A phenylalanine on a β-strand of the target, the probable DNA-binding protein HU from Desulfobulbales, served the starting minibinder in two ways: its backbone paired with the binder's strand, and its ring met the binder's first helix. All structures and effects on binding described here came from computation rather than experiment.

Target sequence: MKRMLKKDIIDSVSEELSMQKQDVSVAADVILETISNALARDRRVELRGFGSFSVRSRKPRTTKNPRTGQVMDIPERRTLHFTMSKSLKESLISDMD

Starting binder sequence: DSEYTVEVPLDSPDPVEDLIDAILEAQEELMRRAGLSPEERRRRMREAKIELFRLMAEARRNQ

The predicted pose of the binder on its target:
């Protein structure tokens, strides 16, 4: 199931660049797959003037359910993390950026 | 520094797409809180989507 916002990106780019939506969709898929593969290899992906993508790992741990006393193992958790650049934050508040 | 960050679980089917959605939603919410009209938000969000696409394409070429 595709996100509505991905469709909106494709529509906006297609109109701006006068490209067929199918061609833009193929390009978007290649771009997203390349970025996803880089992140899967623990590489940071920098978007100049916008922010950076990276993967963070949270340590596995063992905890106890306080209601039942049952011991639970919480496995390693990995998240995709984005940090917004200072220039992007400033542009969101200003109409001159 | 006070950094604005967004996180999504990596075990979802499309975590990069999920993150992009969250980023764009955050951008529009900040514009709404700043008092921009719906028309101005639509215009700026269209520009933001196009710029994000260009930046991702640039980042891809650097991989």
């Amino acid at each position: 199931m595709k996100r509505m916002l991905k469709k909106d990106i494709i529509d906006s780019v297609s109109e701006e660049l006068s490209m067929q939506k199918q061609d833009v969709s193929v390009a978007a898929d290649v771009i997203l797959e390349t970025i996803s593969n880089a992140l899967a290899r623990d590489r940071r992906v920098e978007l100049r003037g916008f922010g950076s993508f990276s993967v963070r790992s949270r340590k596995p741990r063992t905890t106890k359910n306080p209601r039942t006393g049952q011991v639970m193992d919480i496995p390693e958790r990995r998240t995709l993390h984005f940090t917004m650049s200072k220039s992007l934050k400033e542009s969101l508040i200003s109409d001159m950026d | 520094d006070s950094e604005y960050t967004v996180e999504v679980p990596l075990d979802s089917p499309d975590p990069v797409e999920d993150l992009i959605d969250a980023i764009l939603e955050a951008q529009e919410e900040l514009m709404r809180r700043a008092g921009l009209s719906p028309e101005e938000r639509r215009r700026r969000m269209r520009e933001a989507k196009i710029e994000l696409f260009r930046l991702m394409a640039e980042a891809r070429r650097n991989q």

That phenylalanine, F82, formed a hydrophobic surface with target F50, F53 and L80, while the binder's second helix lay against the target's helices. Each mutant carried mutations in the binder and was compared with the baseline, the best design up to that point.

## Mutant 1: D18W

D18W was predicted to leave binding about the same and was not kept. In the first helix, D18 had no persistent target contact, and tryptophan only grazed target R3, apparently finding little surface to cover.

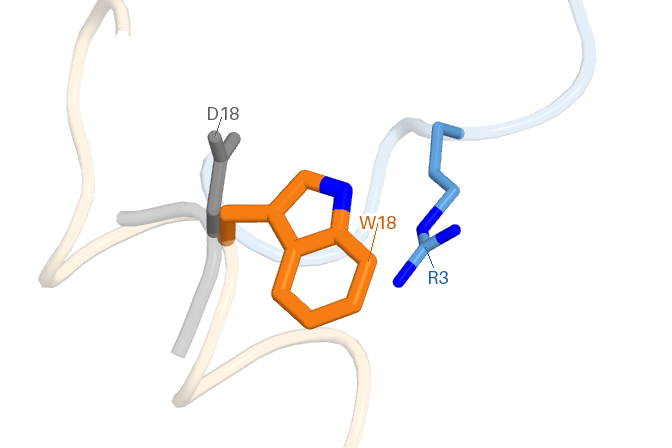
D18W near target R3, with the old side chain in gray, the new one in orange and target residues in blue. Here and below, any dashes link polar atoms that lie close in one sampled model; a bond that most other predictions lack is treated as absent in the text.

## Mutant 2: R60A and Q63N

R60A with Q63N scored level with the baseline, which stayed in place. At the end of the second helix, A60 retained target I31 and T34 but lost V30; the terminal N63 retained target A38 but lost T34. Those lost contacts seemed dispensable.

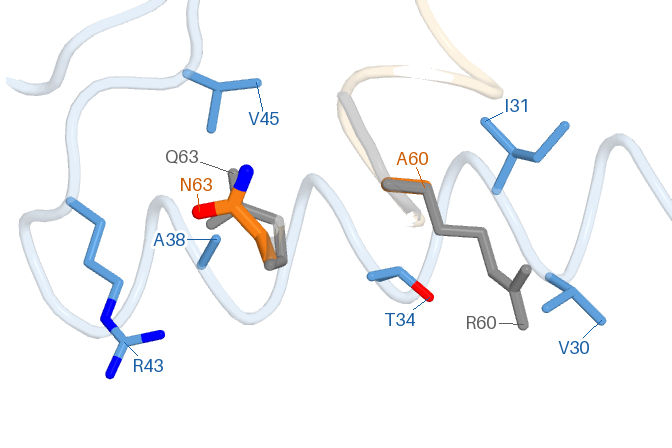
R60A and Q63N beside target V30, I31, T34 and A38.

## Mutant 3: E7F and A57G

The mutant carrying E7F and A57G was predicted to bind more weakly and was dropped. On the strand, F7 rested against target H81 as glutamate had. In the second helix, G57 nearly lost alanine's contact with target I31. Glycine also destabilizes helices, although neither mutation was tested alone.

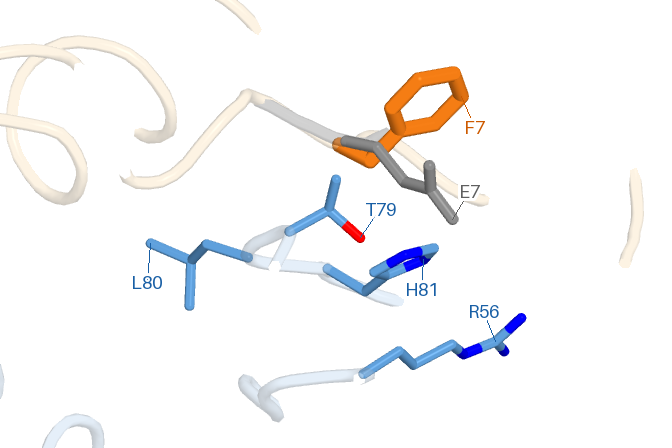
E7F beside target T79 and H81.

## Mutant 4: E7D

E7D made no appreciable difference to predicted binding and was not retained. The shorter acid stayed against target H81 and added hydrogen bonds to it and to T79. Such bonds may bring little net gain when they replace bonds to water.

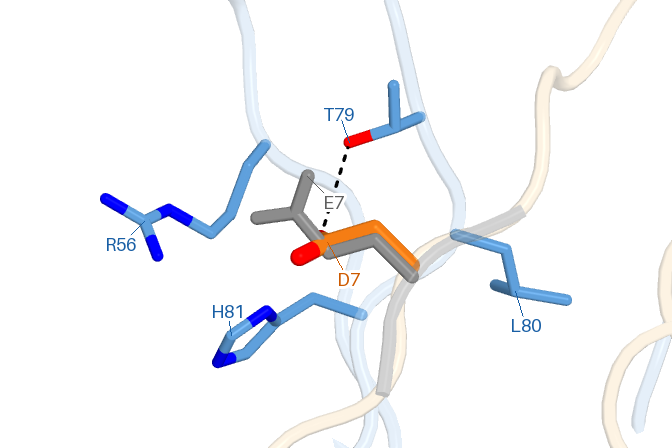
E7D with target T79 and H81.

## Mutant 5: L19I and R60E

Together, L19I and R60E were predicted to improve binding, and both entered the baseline. In the first helix, I19 met target F53, L80 and F82, just as leucine had. E60 kept target I31 and T34 but lost V30. A better fit of isoleucine, or an acid's suitability to a basic protein, might have helped, but the contacts did not identify the cause.

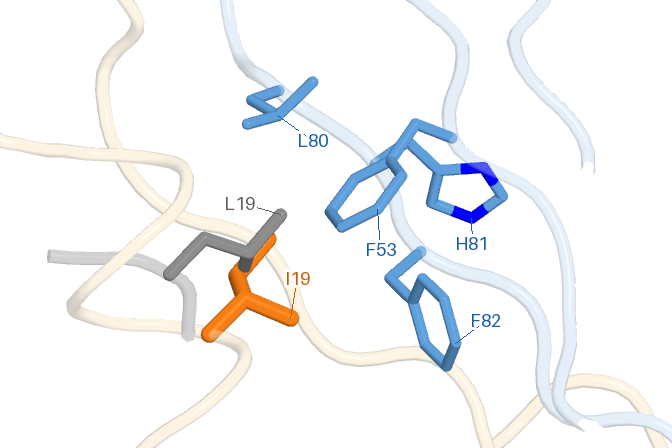
L19I against target F53, L80 and F82.

## Mutant 6: I20S and E28Y

I20S and E28Y, both in the first helix, scored below the baseline and were discarded. I20 had packed against target L5, which the small, polar serine hardly reached. Position 28 had no lasting contact in either form, making lost hydrophobic packing the likelier explanation.

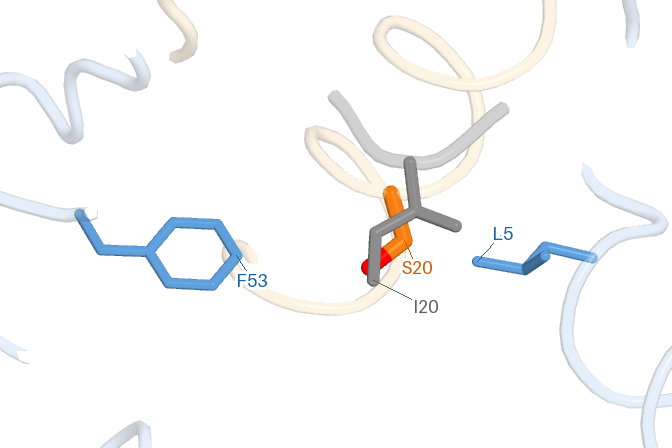
I20S near target L5 and F53.

## Mutant 7: Y4K and A26V

With Y4K and A26V, predicted binding was essentially unchanged, as was the baseline. On the strand, K4 kept tyrosine's contact with target K89, lost I93 and formed a backbone hydrogen bond with M84. Position 26 in the first helix merely shifted from brushing target L92 to brushing M84. The aromatic ring appeared nonessential.

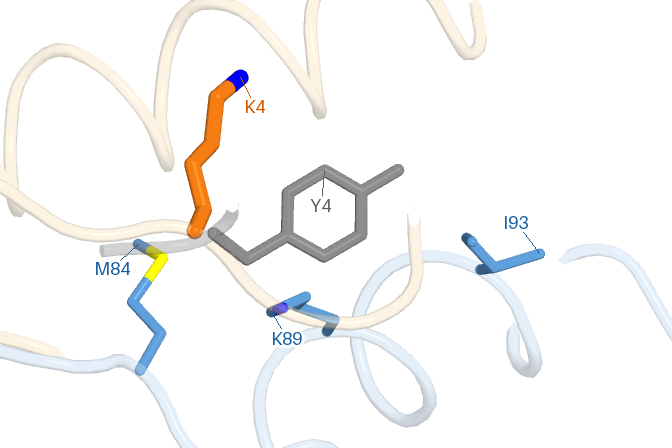
Y4K among target M84, K89 and I93.

## Mutant 8: I19L and Q63N

Combining I19L with Q63N was predicted to impair binding, so neither was adopted. L19 met the same target residues as isoleucine, whereas N63 gave up packing on target T34 and A38 for glancing contacts. Q63N had been tolerated in mutant 2, hinting at a preference for I19, though the weakened terminal contacts could also have mattered.

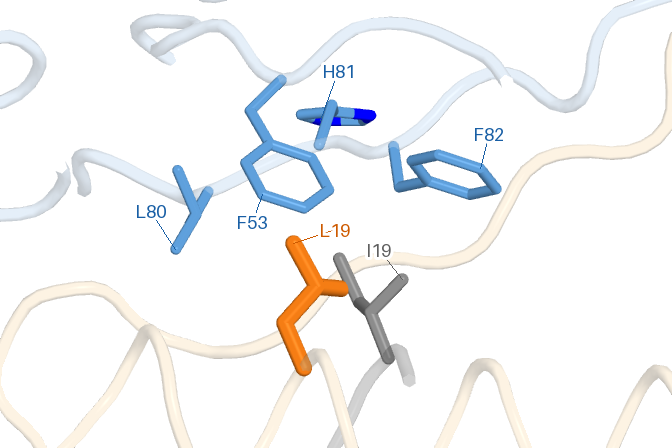
I19L against target F53, L80 and F82.

## Mutant 9: V16S and E28V

V16S with E28V was predicted to bind far more weakly and was rejected. Near the start of the first helix, V16 had packed on target F53; serine met L32 instead. Position 28 again made no stable contact. Placing a hydroxyl in hydrophobic surroundings probably caused much of the loss.

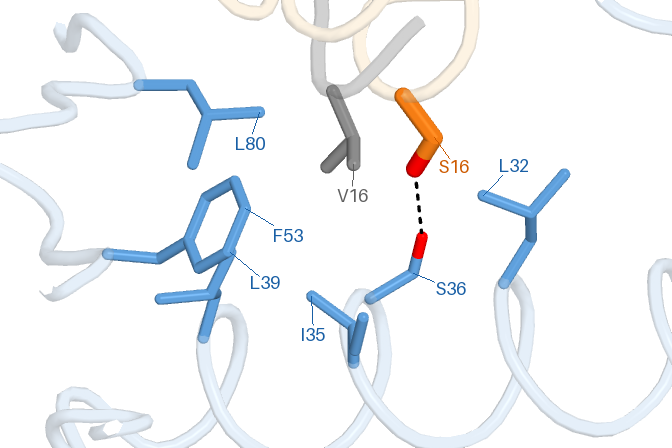
V16S among target L32, I35, F53 and L80.

## Mutant 10: L36F and A59F

The L36F and A59F mutant was predicted to bind more tightly and became the baseline. In the loop between the helices, F36 reached target D95, where leucine had no regular partner. In the second helix, A59 had only skimmed target V45, E46 and L47, whereas F59 packed against T34, I35, A38 and V45. Filling this largely nonpolar hollow plausibly drove the gain, although F36 may have contributed.

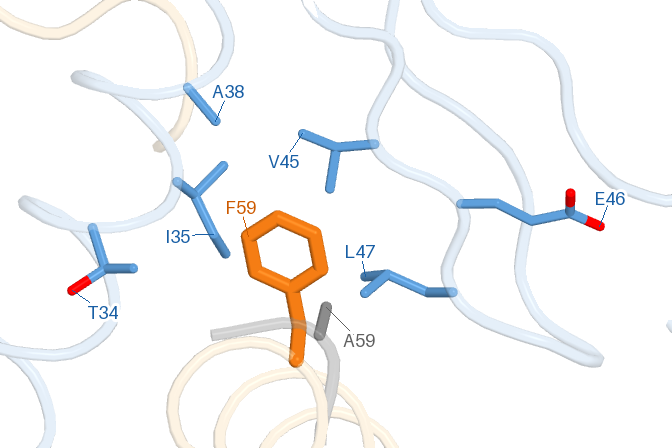
A59F beside target T34, I35, A38 and V45.

## Mutant 11: I19R and R44E

I19R with R44E scored far below the baseline and was abandoned. The complex could not be modelled reliably, so the new contacts were unknown. I19 had rested on target F53, L80 and F82, a poor environment for a charge. In the second helix, R44 had formed a salt bridge with target D95, which glutamate would be expected to repel. Either mutation could have been responsible.

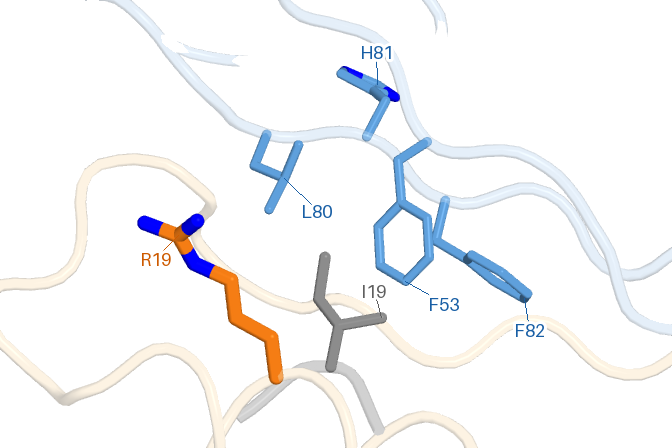
I19R near target F53, L80 and F82, with the mutant laid onto the earlier design's pose.

## Mutant 12: Y4L

On its own, Y4L was predicted to improve binding, and it was carried forward. Like tyrosine, leucine packed on target M84 and hydrogen-bonded to its backbone. Further along, binder V6 gained packing on target F82, and binder L10 on target L80, while some first-helix contacts were lost. The smaller side chain may have let the strand settle more closely.

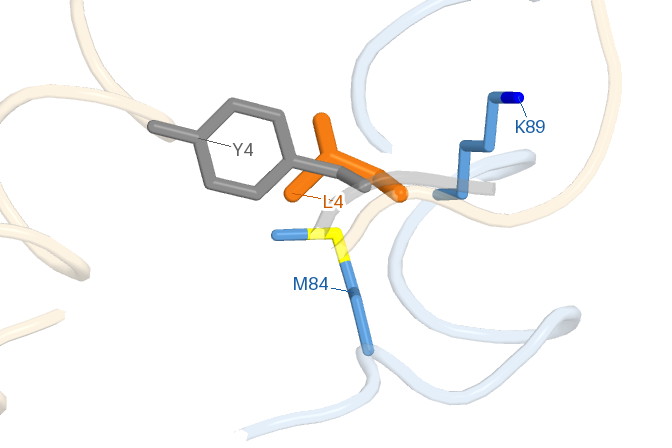
Y4L beside target M84 and K89.

## Mutant 13: L10E and D21L

A large fall in predicted binding accompanied L10E and D21L, and the baseline stood. Just after the strand, L10 had packed on target V55, R78, T79 and L80 and bonded to the R78 backbone; glutamate held none of these contacts. In the first helix, L21 kept target L5 and added M4. Loss of the leucine anchor was the more probable cause.

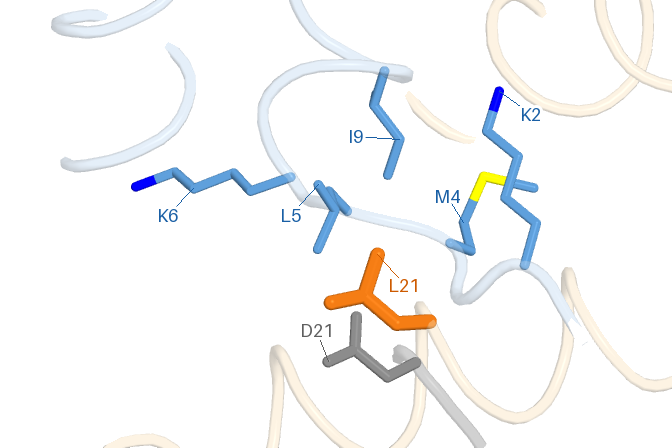
D21L near target M4 and L5.

## Mutant 14: S2Y and D18W

S2Y paired with D18W was predicted to bind more weakly and was set aside. Near the N-terminus, S2 had made a backbone hydrogen bond to target K89, whereas tyrosine only brushed K89 and I93. Position 18 remained without a steady partner. Since D18W alone had been neutral on an earlier baseline, S2Y was the stronger suspect.

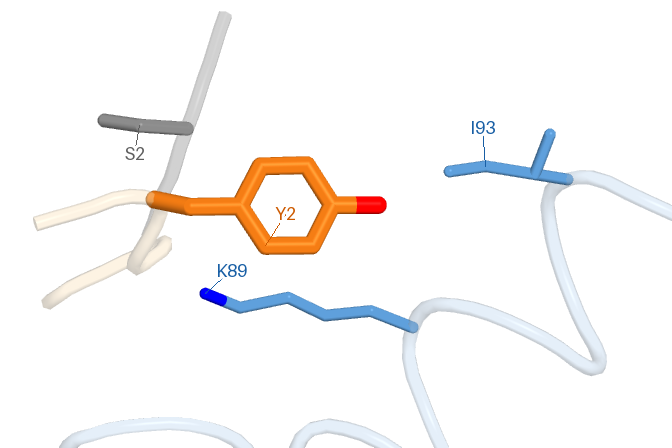
S2Y near target K89 and I93.

## Mutant 15: P9A and I19L

P9A and I19L scored about the same as the baseline and were not kept. At the strand's end, proline had lightly touched target R78 and T79, and alanine grazed only R78. L19 lost target H81 but retained F53, L80 and F82. Any advantage of isoleucine thus seemed small, dependent on context or masked by P9A.

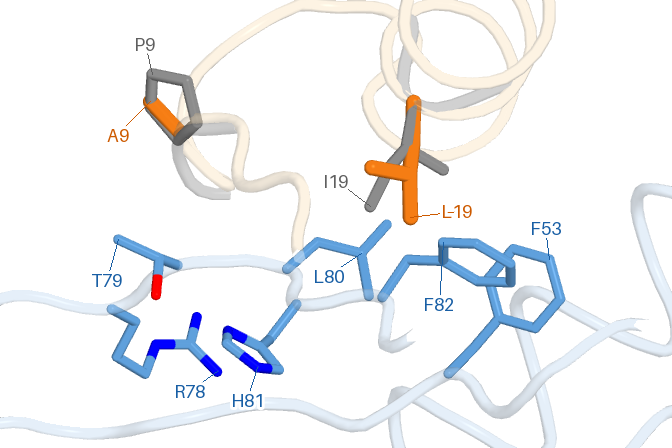
P9A and I19L with target F53, R78, T79, L80 and F82.

## Mutant 16: D18N and F59Y

D18N with F59Y was predicted to impair binding and was dropped. Neither residue at position 18 engaged the target consistently. Y59 retained target I35, V45 and L47 but lost T34 and A38, suggesting that the added hydroxyl fitted the hollow poorly.

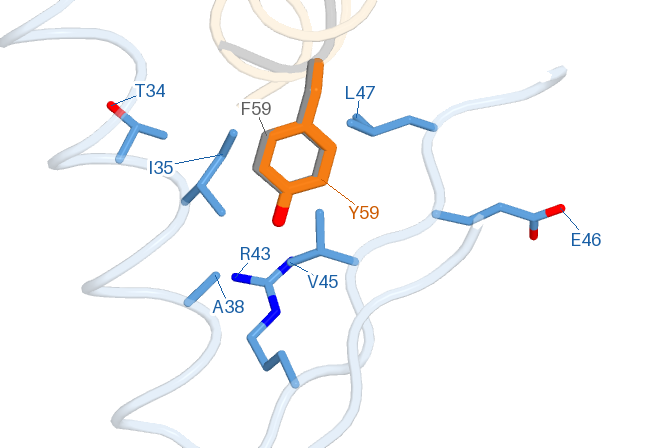
F59Y among target T34, I35, A38, V45 and L47.

## The final design and the target's preferences

Mutant 12 was the best overall, carrying Y4L, L19I, L36F, A59F and R60E. It was predicted to bind far more tightly than the starting design, with a confidently modelled interface.

Final binder sequence: DSELTVEVPLDSPDPVEDIIDAILEAQEELMRRAGFSPEERRRRMREAKIELFRLMAEFERNQ

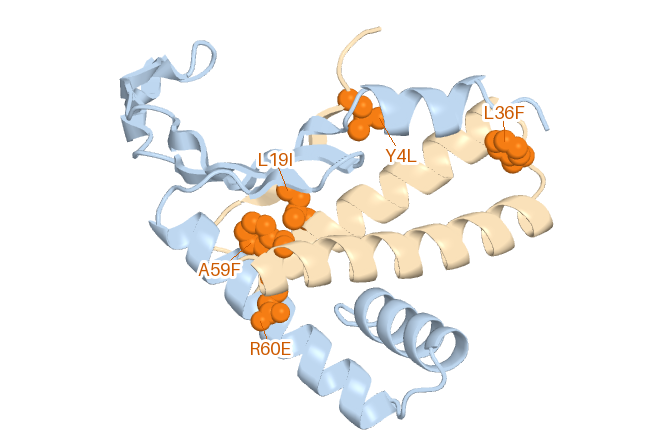
The final complex, with the target in pale blue, the binder in pale orange and side chains differing from the start as orange spheres.

The predictions favored a binder strand paired with the target backbone from R78 to M84, with leucine rather than tyrosine at position 4 and a leucine anchor at 10. They favored aliphatic residues at binder positions 16, 19 and 20, facing the target's hydrophobic surface, and phenylalanine at 59, against target I35, A38 and V45. Most of these preferences were inferred from paired mutations. Binder I23 and F53 also packed on nonpolar target residues, and binder R46 and K49 formed salt bridges, but none was varied.

Binder positions 18 and 60 appeared more tolerant. The predictions argued against polar or charged residues at 10, 16, 19 and 20 and, more tentatively, against tyrosine at 2 or 59, glycine at 57, and an acid at 44 facing target D95.